# Mutating an antibody Fv against a Thioalkalivibrio anti-anti-sigma factor

Target, the anti-anti-sigma factor: MSATPSIRQADGNLQVAGRLGFATVADLWAQALPLFRDGSGAYELDVSGVEHVDSAGVALLVEWMRLARERGAGFSIVGAPQAMKDLIRLADLEGLLPVTSFRQDPA

Starting Fv: VH: QVQLQESGPGLVKPSETLSLTCAVSGYSISSLYYWGWIRQPPGKGLEWIGSIFLSGVTIYNPSLKSRVTISVDTSKNQFSLKLSSVTAADTAVYYCAGTDVGDSEKENWGQGTLVTVSS VL: QSVLTQPPSVSAAPGQKVTISCSGSSSIVGYLGMSWYQQLPGTAPKKLIYDSNKRPSGIPDRFSGSKSGTSATLGITGLQTGDEADYYCGTWGSIFSGVFGGGTKLEIK

Co-folded model of the target and the binder:
């Protein structure tokens, strides 16, 4: 059983946890809308808490980037799990989605 | 260069299923595009029917959701629309369209096909 | 059914300017990028504006878009008789929105 999907503002960034995929993207989108405030110069999305990701989850990342850009703000993704990195690469999104750091997995 | 072409019957009887196919050329249907169906009743406005992303994520217009299925055939580089239980109100020009996920400047529409619902 | 409201028609003389409004909810107009489309009779819609205020390559700069609050606006300056068409606002290239306005007929008199 997966953790309940969530996005919340904490520690100066937006933190995502749980499953990021087709079963959760609508809920996560709704949770995130109030967190994209007017006047922010940049949004940092911490995805290190994501336990599972699929193609719908990657689509949500693109939609959150578009939301930030509509407000004239920067957008970056930090703490990306290896599965997410692989999907982004497979989808040819490395030049589009601004992933700036990756989650350190146990060896 | 992406090109889209609708095909299917131009006449459908009431209560039956409207079925259309959009052939995509110049680009893979498996690429990062939103693939959609939009319709326009004669003399009226555009109505979004639904979209599909990455061959599996479908979003439908709530007013049509109970009657709509959009699917992808990757082996034929095509996507399709099925609209069940049609009435005369479903008479419209039907467009398929695609837009790039990462670059919303890139958007291509088919030329449209008229489907008439009549006995 | 459309959550985006446009005036049914506007009119102006050649050389003048017009604006066409598109009003909706904050969850659509306030947060998402809006597109504008021109539809000449008998043709598929052509995208004029994307991401609320950007023009695709090949669209003249006399077409402009803007957004404020819950309203998006298409501006057309230097009106030409070839601009007589139907104009739609909309956003459909997202897994979270798919809607068009009701359309505005622009008449050049």
């Amino acid at each position: 059983m997966s953790a309940t999907p969530s996005i919340r503002q904490a520690d100066g960034n937006l933190q995502v946890a749980g499953r990021l995929g087709f079963a959760t993207v609508a809920d996560l989108w709704a949770q995130a809308l109030p967190l994209f405030r007017d006047g922010s110069g940049a949004y940092e999305l911490d995805v290190s808490g994501v336990e599972h990701v699929d193609s719908a989850g990657v689509a949500l990342l693109v939609e959150w980037m578009r939301l930030a850009r509509e407000r004239g703000a920067g957008f970056s993704i930090v703490g990306a799990p290896q599965a997410m990195k692989d999907l982004i690469r497979l989808a040819d999104l490395e030049g589009l989605l601004p992933v700036t750091s990756f989650r350190q997995d146990p060896a | 260069q992406v090109q889209l072409q609708e095909s299917g019957p131009g006449l459908v009887k009431p209560s039956e299923t409207l079925s259309l196919t959009c052939a995509v050329s110049g680009y893979s249907i498996s690429s990062l595009y939103y693939w959609g169906w939009i319709r326009q009743p004669p003399g009226k406005g555009l109505e979004w029917i639904g979209s599909i992303f990455l061959s599996g994520v479908t979003i439908y217009n709530p007013s049509l959701k109970s009657r709509v299925t959009i699917s992808v055939d990757t082996s034929k580089n095509q996507f399709s629309l099925k609209l069940s239980s049609v009435t005369a109100a479903d008479t419209a020009v039907y467009y398929c369209a695609g837009t790039d996920v990462g670059d919303s400047e890139k958007e291509n529409w088919g030329q449209g096909t008229l489907v008439t619902v009549s006995s | 059914q459309s959550v985006l409201t446009q005036p049914p028609s506007v009119s102006a003389a050649p050389g003048q300017k017009v604006t066409i409004s598109c009003s909706g909810s904050s969850s659509i107009v306030g947060y998402l990028g809006m597109s504008w489309y021109q539809q000449l009779p008998g043709t598929a819609p052509k995208k004029l504006i994307y991401d609320s205020n950007k023009r695709p390559s090949g669209i003249p700069d006399r077409f402009s878009g803007s957004k404020s609050g819950t309203s998006a606006t298409l501006g057309i300056t230097g009106l030409q008789t070839g601009d007589e068409a139907d104009y739609y606002c909309g956003t459909w290239g997202s897994i979270f929105s798919g809607v068009f306005g009701g359309g505005t007929k622009l008449e050049i008199k």

The site was largely helical, taking in Val25, Ala26, Trp29, much of the stretch from Ser55 to Arg71, and Ala91. Loops contributed Phe22, Leu93 and Leu96.

All structures and binding effects were predicted by computer rather than measured. Antibody residues carry the prefix H: (heavy chain) or L: (light chain) and are numbered sequentially along each chain; target residues have no prefix. Each design was made from, and compared with, the parent sequence, meaning the best so far.

## Design 1: H:L32K/L:G33A

The predicted outcome for H:L32K/L:G33A was a large gain over the starting sequence. The starting Fv had no reliable binding geometry, whereas this one settled onto the target. Yet H:Lys32 in CDR-H1 only grazed Ala91, Asp92 and Leu93, and L:Ala33 in CDR-L1 only brushed Glu70, so their contacts did not explain the gain. Both mutations entered the parent sequence.

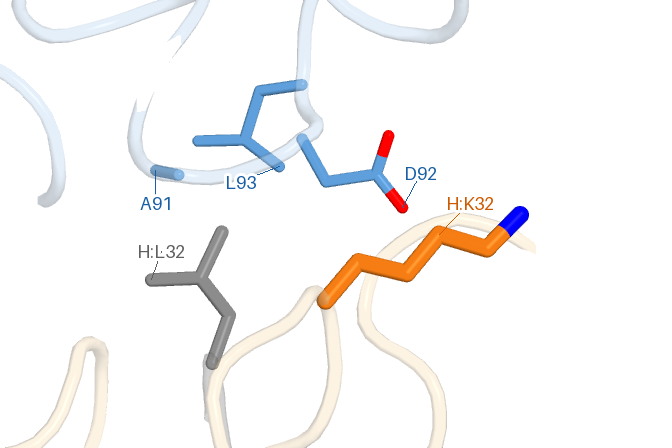
H:L32K near Ala91, Asp92 and Leu93, with the old side chain gray, the new one orange and target residues blue. In every panel, a dashed line is a polar contact in that particular model; a bond that most other predictions lack is treated as absent in the text.

## Design 2: L:G93E/L:I95L

With L:G93E/L:I95L in place, the target was predicted to be engaged less well than by the parent sequence. In CDR-L3, position 93 kept its backbone hydrogen bond to Arg66. L:Ile95 had packed against Ala59 and Glu63, but leucine reached only Glu63, a possible cost in this setting. The pair was discarded.

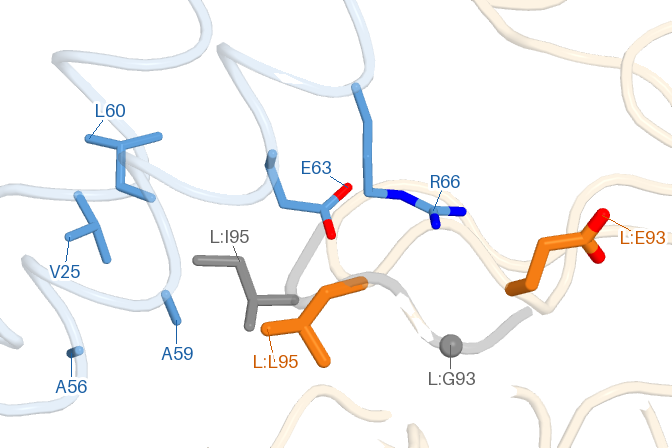
L:I95L and L:G93E with Ala59, Glu63 and Arg66.

## Design 3: H:Y34V/H:V101L/L:Y31N

Carrying H:Y34V/H:V101L/L:Y31N, the Fv was expected to bind far worse than the parent sequence. No dependable complex emerged. H:Tyr34 had hydrogen-bonded to Glu63, which valine's side chain cannot do, and H:Val101 in CDR-H3 had rested on Val62 and Arg66. L:Tyr31 had packed against Leu33, Arg37 and Leu67, hydrogen-bonding to Arg37 and the Leu33 backbone; asparagine offers much less reach and surface. Any of the three could have been responsible.

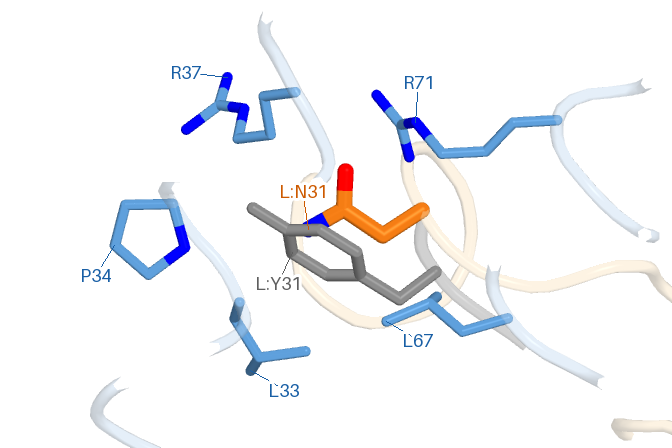
L:Y31N laid onto the parent's pose, near Leu33, Arg37 and Leu67.

## Design 4: H:K32L/H:V101L

Our calculations indicated that H:K32L/H:V101L strongly disfavored complex formation. The Fv could no longer be placed with certainty. One mutation undid the lysine beside Asp92, and the other enlarged the valine lying against Val62 and Arg66. Lost charge or crowding might have been the cause, but the two were not separated.

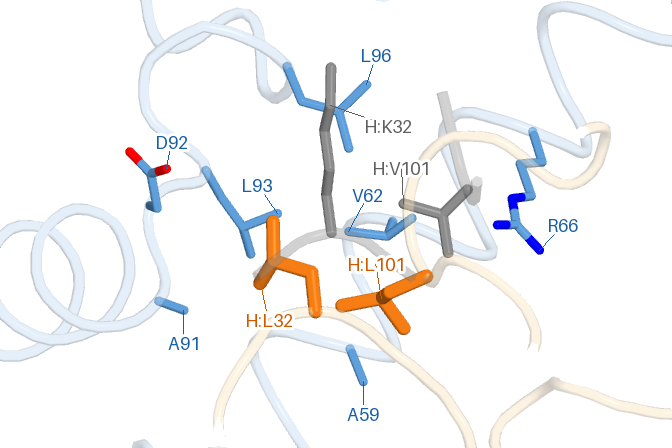
H:V101L and H:K32L with Val62, Arg66, Asp92 and Leu93.

## Design 5: H:L54R/H:V101S/L:S94R

For H:L54R/H:V101S/L:S94R, predicted binding deteriorated sharply versus the parent sequence. The model found no convincing pose. H:Leu54 in CDR-H2 had packed against Ser55 and Ala91, neither of which offers arginine a countercharge. Serine removed the nonpolar bulk of H:Val101, while L:Ser94 had merely skimmed Glu63. Loss of hydrophobic packing was a plausible explanation.

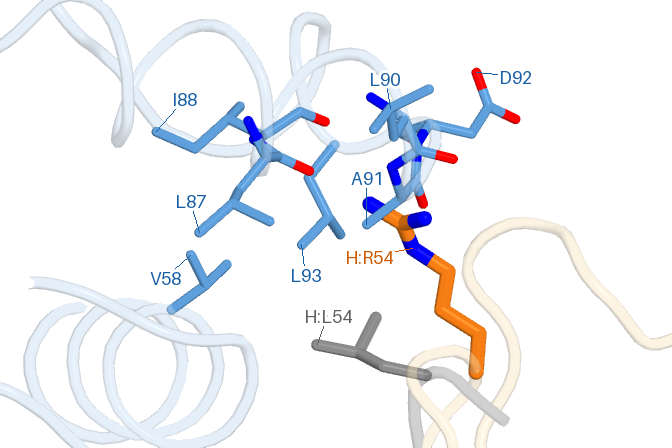
H:L54R laid onto the parent's pose, near Val58, Ala91 and Leu93.

## Design 6: H:Y34E/L:F96Y

H:Y34E/L:F96Y was computed to be a severe impairment. Again the binding geometry became uncertain. Glutamate replaced the tyrosine that had hydrogen-bonded to Glu63, probably bringing two negative charges together. L:Phe96 in CDR-L3 had nestled among Val25, Trp29, Leu60 and Glu63, a mostly nonpolar setting where an added hydroxyl may have been costly.

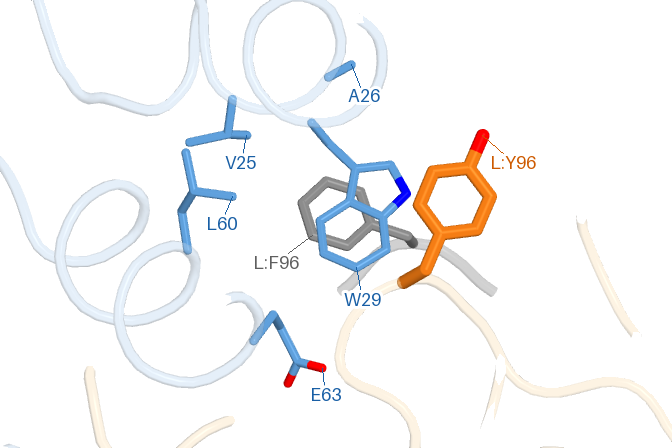
L:F96Y laid onto the parent's pose, near Val25, Trp29, Leu60 and Glu63.

## Design 7: H:L54E/L:G30R

The computed outcome for H:L54E/L:G30R was a large loss against the parent sequence. No well-defined complex remained. Glutamate put a charge where H:Leu54 had packed against Ser55 and Ala91. In CDR-L1, arginine replaced a glycine that had lightly touched Arg71, which could have introduced repulsion.

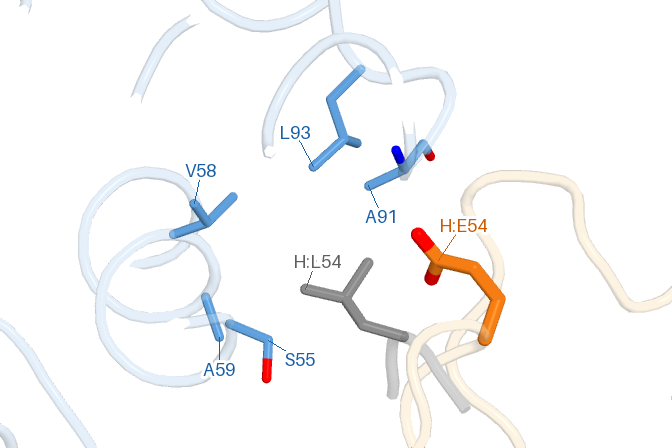
H:L54E laid onto the parent's pose, near Ser55, Val58 and Ala91.

## Design 8: H:G56E/L:W92R/L:G93E

With H:G56E/L:W92R/L:G93E in place, the modelled Fv engaged the target better than the parent sequence did. H:Gly56 in CDR-H2 had scarcely reached Phe22; glutamate packed against Phe22 and Ser55 and hydrogen-bonded to the latter. L:Trp92 in CDR-L3 had made no consistent contact, but arginine formed salt bridges with Glu63 and Glu70, despite lying near Arg66. Position 93 gave up its backbone bond to Arg66.

Elsewhere, H:Val57 gained packing on Ala59 and L:Ala33 on Glu70, while L:Ser52 lost a hydrogen bond to Glu70. L:Tyr31 traded its Leu33 hydrogen bond and Leu67 packing for a backbone bond to Arg71. The new polar pairings probably outweighed the losses, and all three mutations joined the parent sequence.

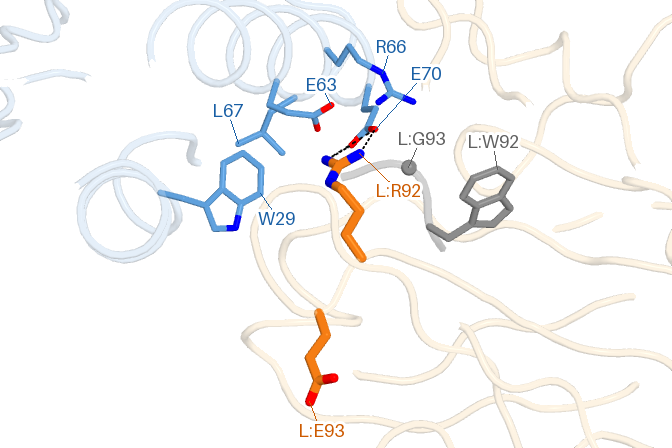
L:W92R and L:G93E with Glu63, Arg66 and Glu70, the old binder laid onto the new pose.

## Design 9: L:S27G/L:S94G

Carrying L:S27G/L:S94G, the Fv was predicted to bind much like the parent sequence. Position 27 in CDR-L1 grazed Leu33 either way, and position 94 exchanged a faint contact with Trp29 for faint ones with Glu63 and Arg66. H:Lys32 and H:Tyr34 gained some packing, while L:Ile95 lost Trp29. Both serines seemed peripheral, and the parent was retained.

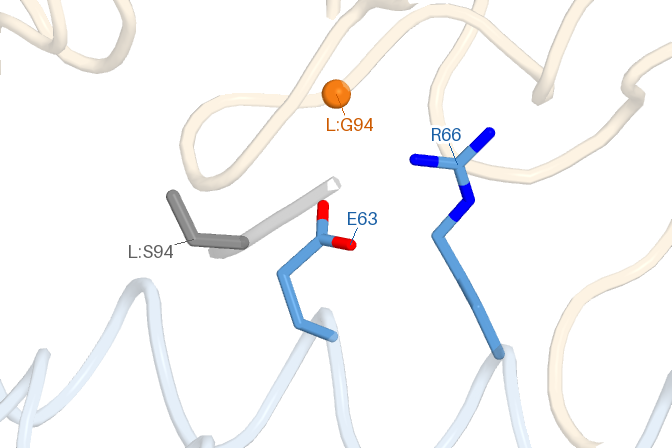
L:S94G with Glu63 and Arg66, the old binder laid onto the new pose.

## Design 10: H:L54F/L:A33F

Calculations indicated that H:L54F/L:A33F heavily disfavored complex formation. H:Phe54 added Ser55 to the leucine's contact with Ala91, and L:Phe33 lay against Glu70 as alanine had. However, H:Tyr34 lost its packing on Glu63, and H:Phe53 lost Val62. One or both new rings may have pushed these residues off the central helix.

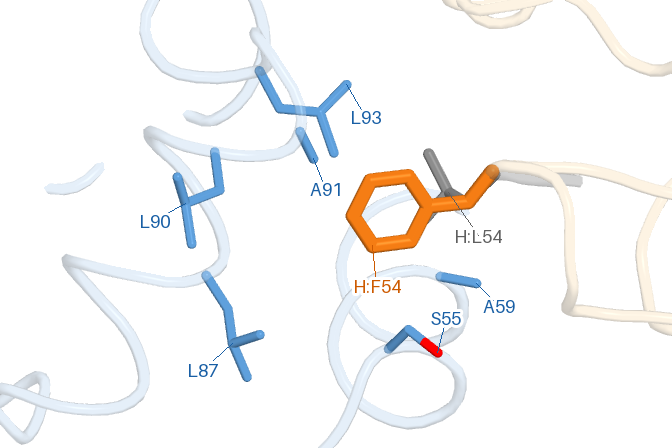
H:L54F with Ser55, Ala91 and Leu93.

## Design 11: H:I59G/L:I95L

With H:I59G/L:I95L, predicted binding improved over the parent sequence. Position 59 in CDR-H2 had no lasting target contact before or after. L:Leu95 kept the isoleucine's packing against Val25, Trp29, Leu60 and Glu63, losing Ala26. These contacts did not account for the gain. Since L:I95L had also appeared in the unfavorable design 2, its effect may have depended on background or on the accompanying mutation. This design became the parent sequence.

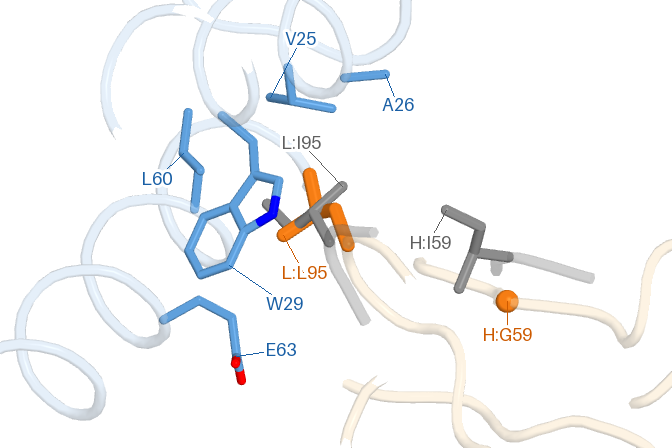
L:I95L and H:I59G, shown with Val25, Trp29, Leu60 and Glu63.

## Design 12: H:Y34F/L:S94T/L:F96Y

H:Y34F/L:S94T/L:F96Y was a probable impairment in the model. Without its hydroxyl, H:Phe34 lost the hydrogen bond to Glu63 and most of the packing there. L:Thr94 brushed Trp29 just as serine had. L:Tyr96 kept the phenylalanine's packing on Ala59 and Glu63 and added hydrogen bonds to the backbone of Ala56 and Leu60, but these evidently did not compensate.

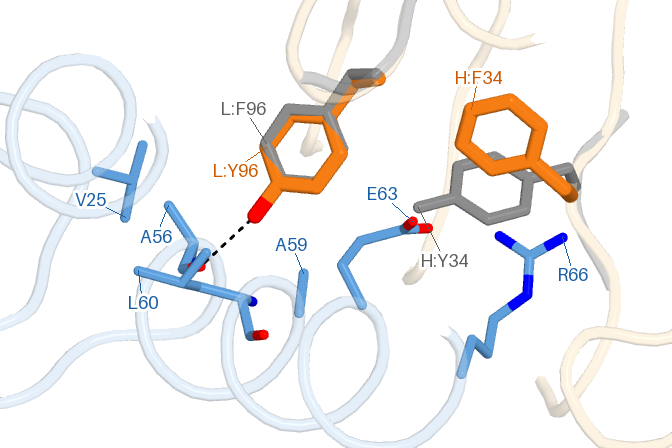
L:F96Y and H:Y34F with Ala56, Ala59, Leu60 and Glu63.

## Design 13: H:F53V/H:V57L

The predicted outcome for H:F53V/H:V57L was a large loss relative to the parent sequence. H:Phe53 had covered Ala59 and Val62, and the shorter valine held neither. H:Val57 had fitted against Phe22, Ser55, Ala56 and Ala59, whereas leucine kept only Phe22 and Ala56. Neighboring H:Glu56 also lost its packing. New contacts from H:Val101 to Leu96 and L:Tyr31 to Pro34 apparently could not replace this close CDR-H2 fit.

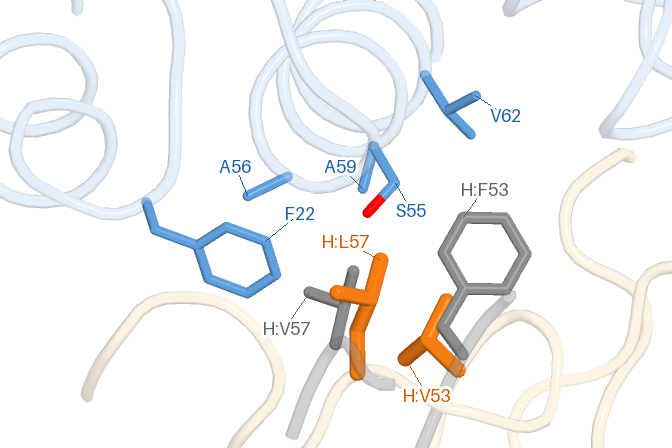
H:V57L and H:F53V with Phe22, Ala56, Ala59 and Val62.

## Design 14: H:V57T/L:D51Y

With H:V57T/L:D51Y in place, computed engagement of the target was poorer than for the parent sequence. Threonine resembles valine in shape but is polar, and it only skimmed Phe22, Ser55, Ala56 and Ala59. In CDR-L2, tyrosine removed the like-charge pairing of L:Asp51 with Glu70 and packed against Arg69 and Glu70. That looked helpful, as did several contacts gained elsewhere, so the loosening at position 57 was the likelier cause.

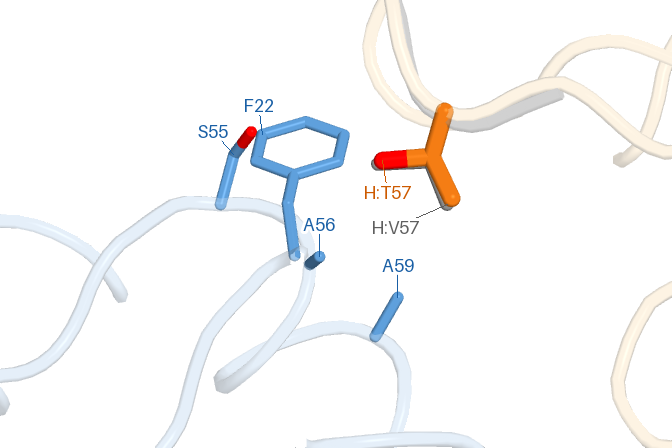
H:V57T with Phe22, Ser55, Ala56 and Ala59.

## Design 15: H:S104D/L:F96Y

Carrying H:S104D/L:F96Y, the Fv was expected to bind worse than the parent sequence. In CDR-H3, aspartate turned a slight contact with Arg66 into a salt bridge. L:Tyr96, however, lost Ala59, and L:Arg92 lost both its packing on Trp29 and its bridge to Glu70. Although L:Ser52 and L:Lys67 picked up Glu70, the disturbance of CDR-L3 seemed to cost more.

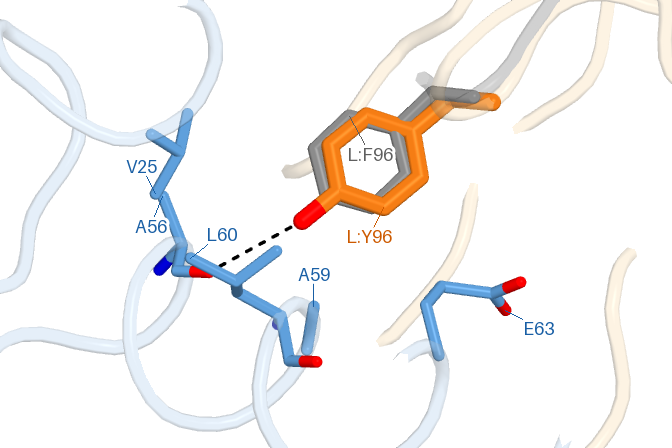
L:F96Y with Ala59, Leu60 and Glu63.

## Design 16: H:L54V/H:V101Y/L:F96I

Our calculations indicated that H:L54V/H:V101Y/L:F96I greatly disfavored complex formation. H:Tyr101 kept the Val62 packing and the backbone bond to Arg66, and extended to Leu93 and Leu96. But H:Val54 made only glancing contacts where leucine had packed against Ser55, Val58 and Ala59. L:Ile96 lost Ala59 and hardly met Glu63, and H:Val57 also left Ala59. Uncovering this part of the helix probably outweighed the tyrosine's added reach.

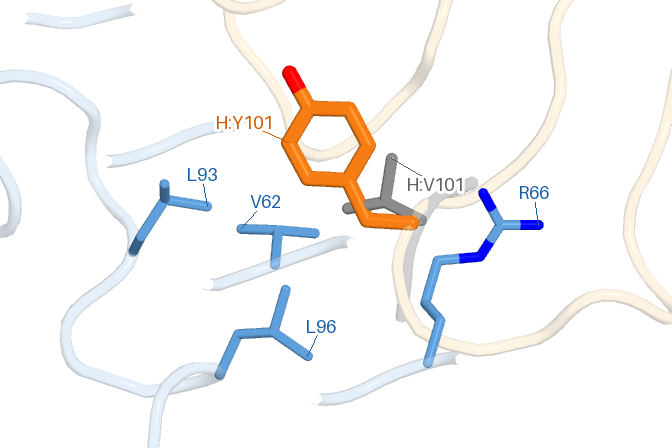
H:V101Y with Val62, Arg66, Leu93 and Leu96.

## The resulting Fv

Design 11 was the best overall, with a confidently modelled interface and far better predicted binding than the start. It carried H:L32K/H:G56E/H:I59G/L:G33A/L:W92R/L:G93E/L:I95L.

Final Fv: VH: QVQLQESGPGLVKPSETLSLTCAVSGYSISSKYYWGWIRQPPGKGLEWIGSIFLSEVTGYNPSLKSRVTISVDTSKNQFSLKLSSVTAADTAVYYCAGTDVGDSEKENWGQGTLVTVSS VL: QSVLTQPPSVSAAPGQKVTISCSGSSSIVGYLAMSWYQQLPGTAPKKLIYDSNKRPSGIPDRFSGSKSGTSATLGITGLQTGDEADYYCGTRESLFSGVFGGGTKLEIK

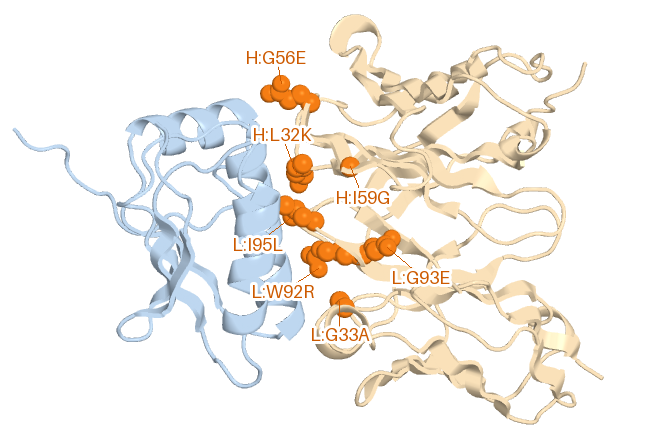
The final complex, with the target pale blue, the Fv pale orange and side chains that differ from the start as orange spheres.

## What the target wants from a binder

The predictions favored closely fitted nonpolar side chains along the helix from Ser55 to Glu63: aromatic H:Phe53 and L:Phe96, and aliphatic H:Leu54, H:Val57 and H:Val101. L:Leu95 covered the adjoining Val25, Trp29 and Leu60 patch. The favored polar partners were the H:Tyr34 hydroxyl for Glu63, positively charged L:Arg92 for Glu63 and Glu70, and H:Glu56 for Ser55. At the edge, the best design kept L:Tyr31 by Arg71 and the small L:Ala33 against Glu70.

Mutations always came in groups, so the case for each position remained an inference. Even so, the predictions argued against charge or altered size at H:Leu54, replacing H:Val57 or H:Val101, shrinking H:Phe53, removing the H:Tyr34 hydroxyl, and adding one to L:Phe96. They did not favor designs that gained a salt bridge or extra packing while loosening these central contacts.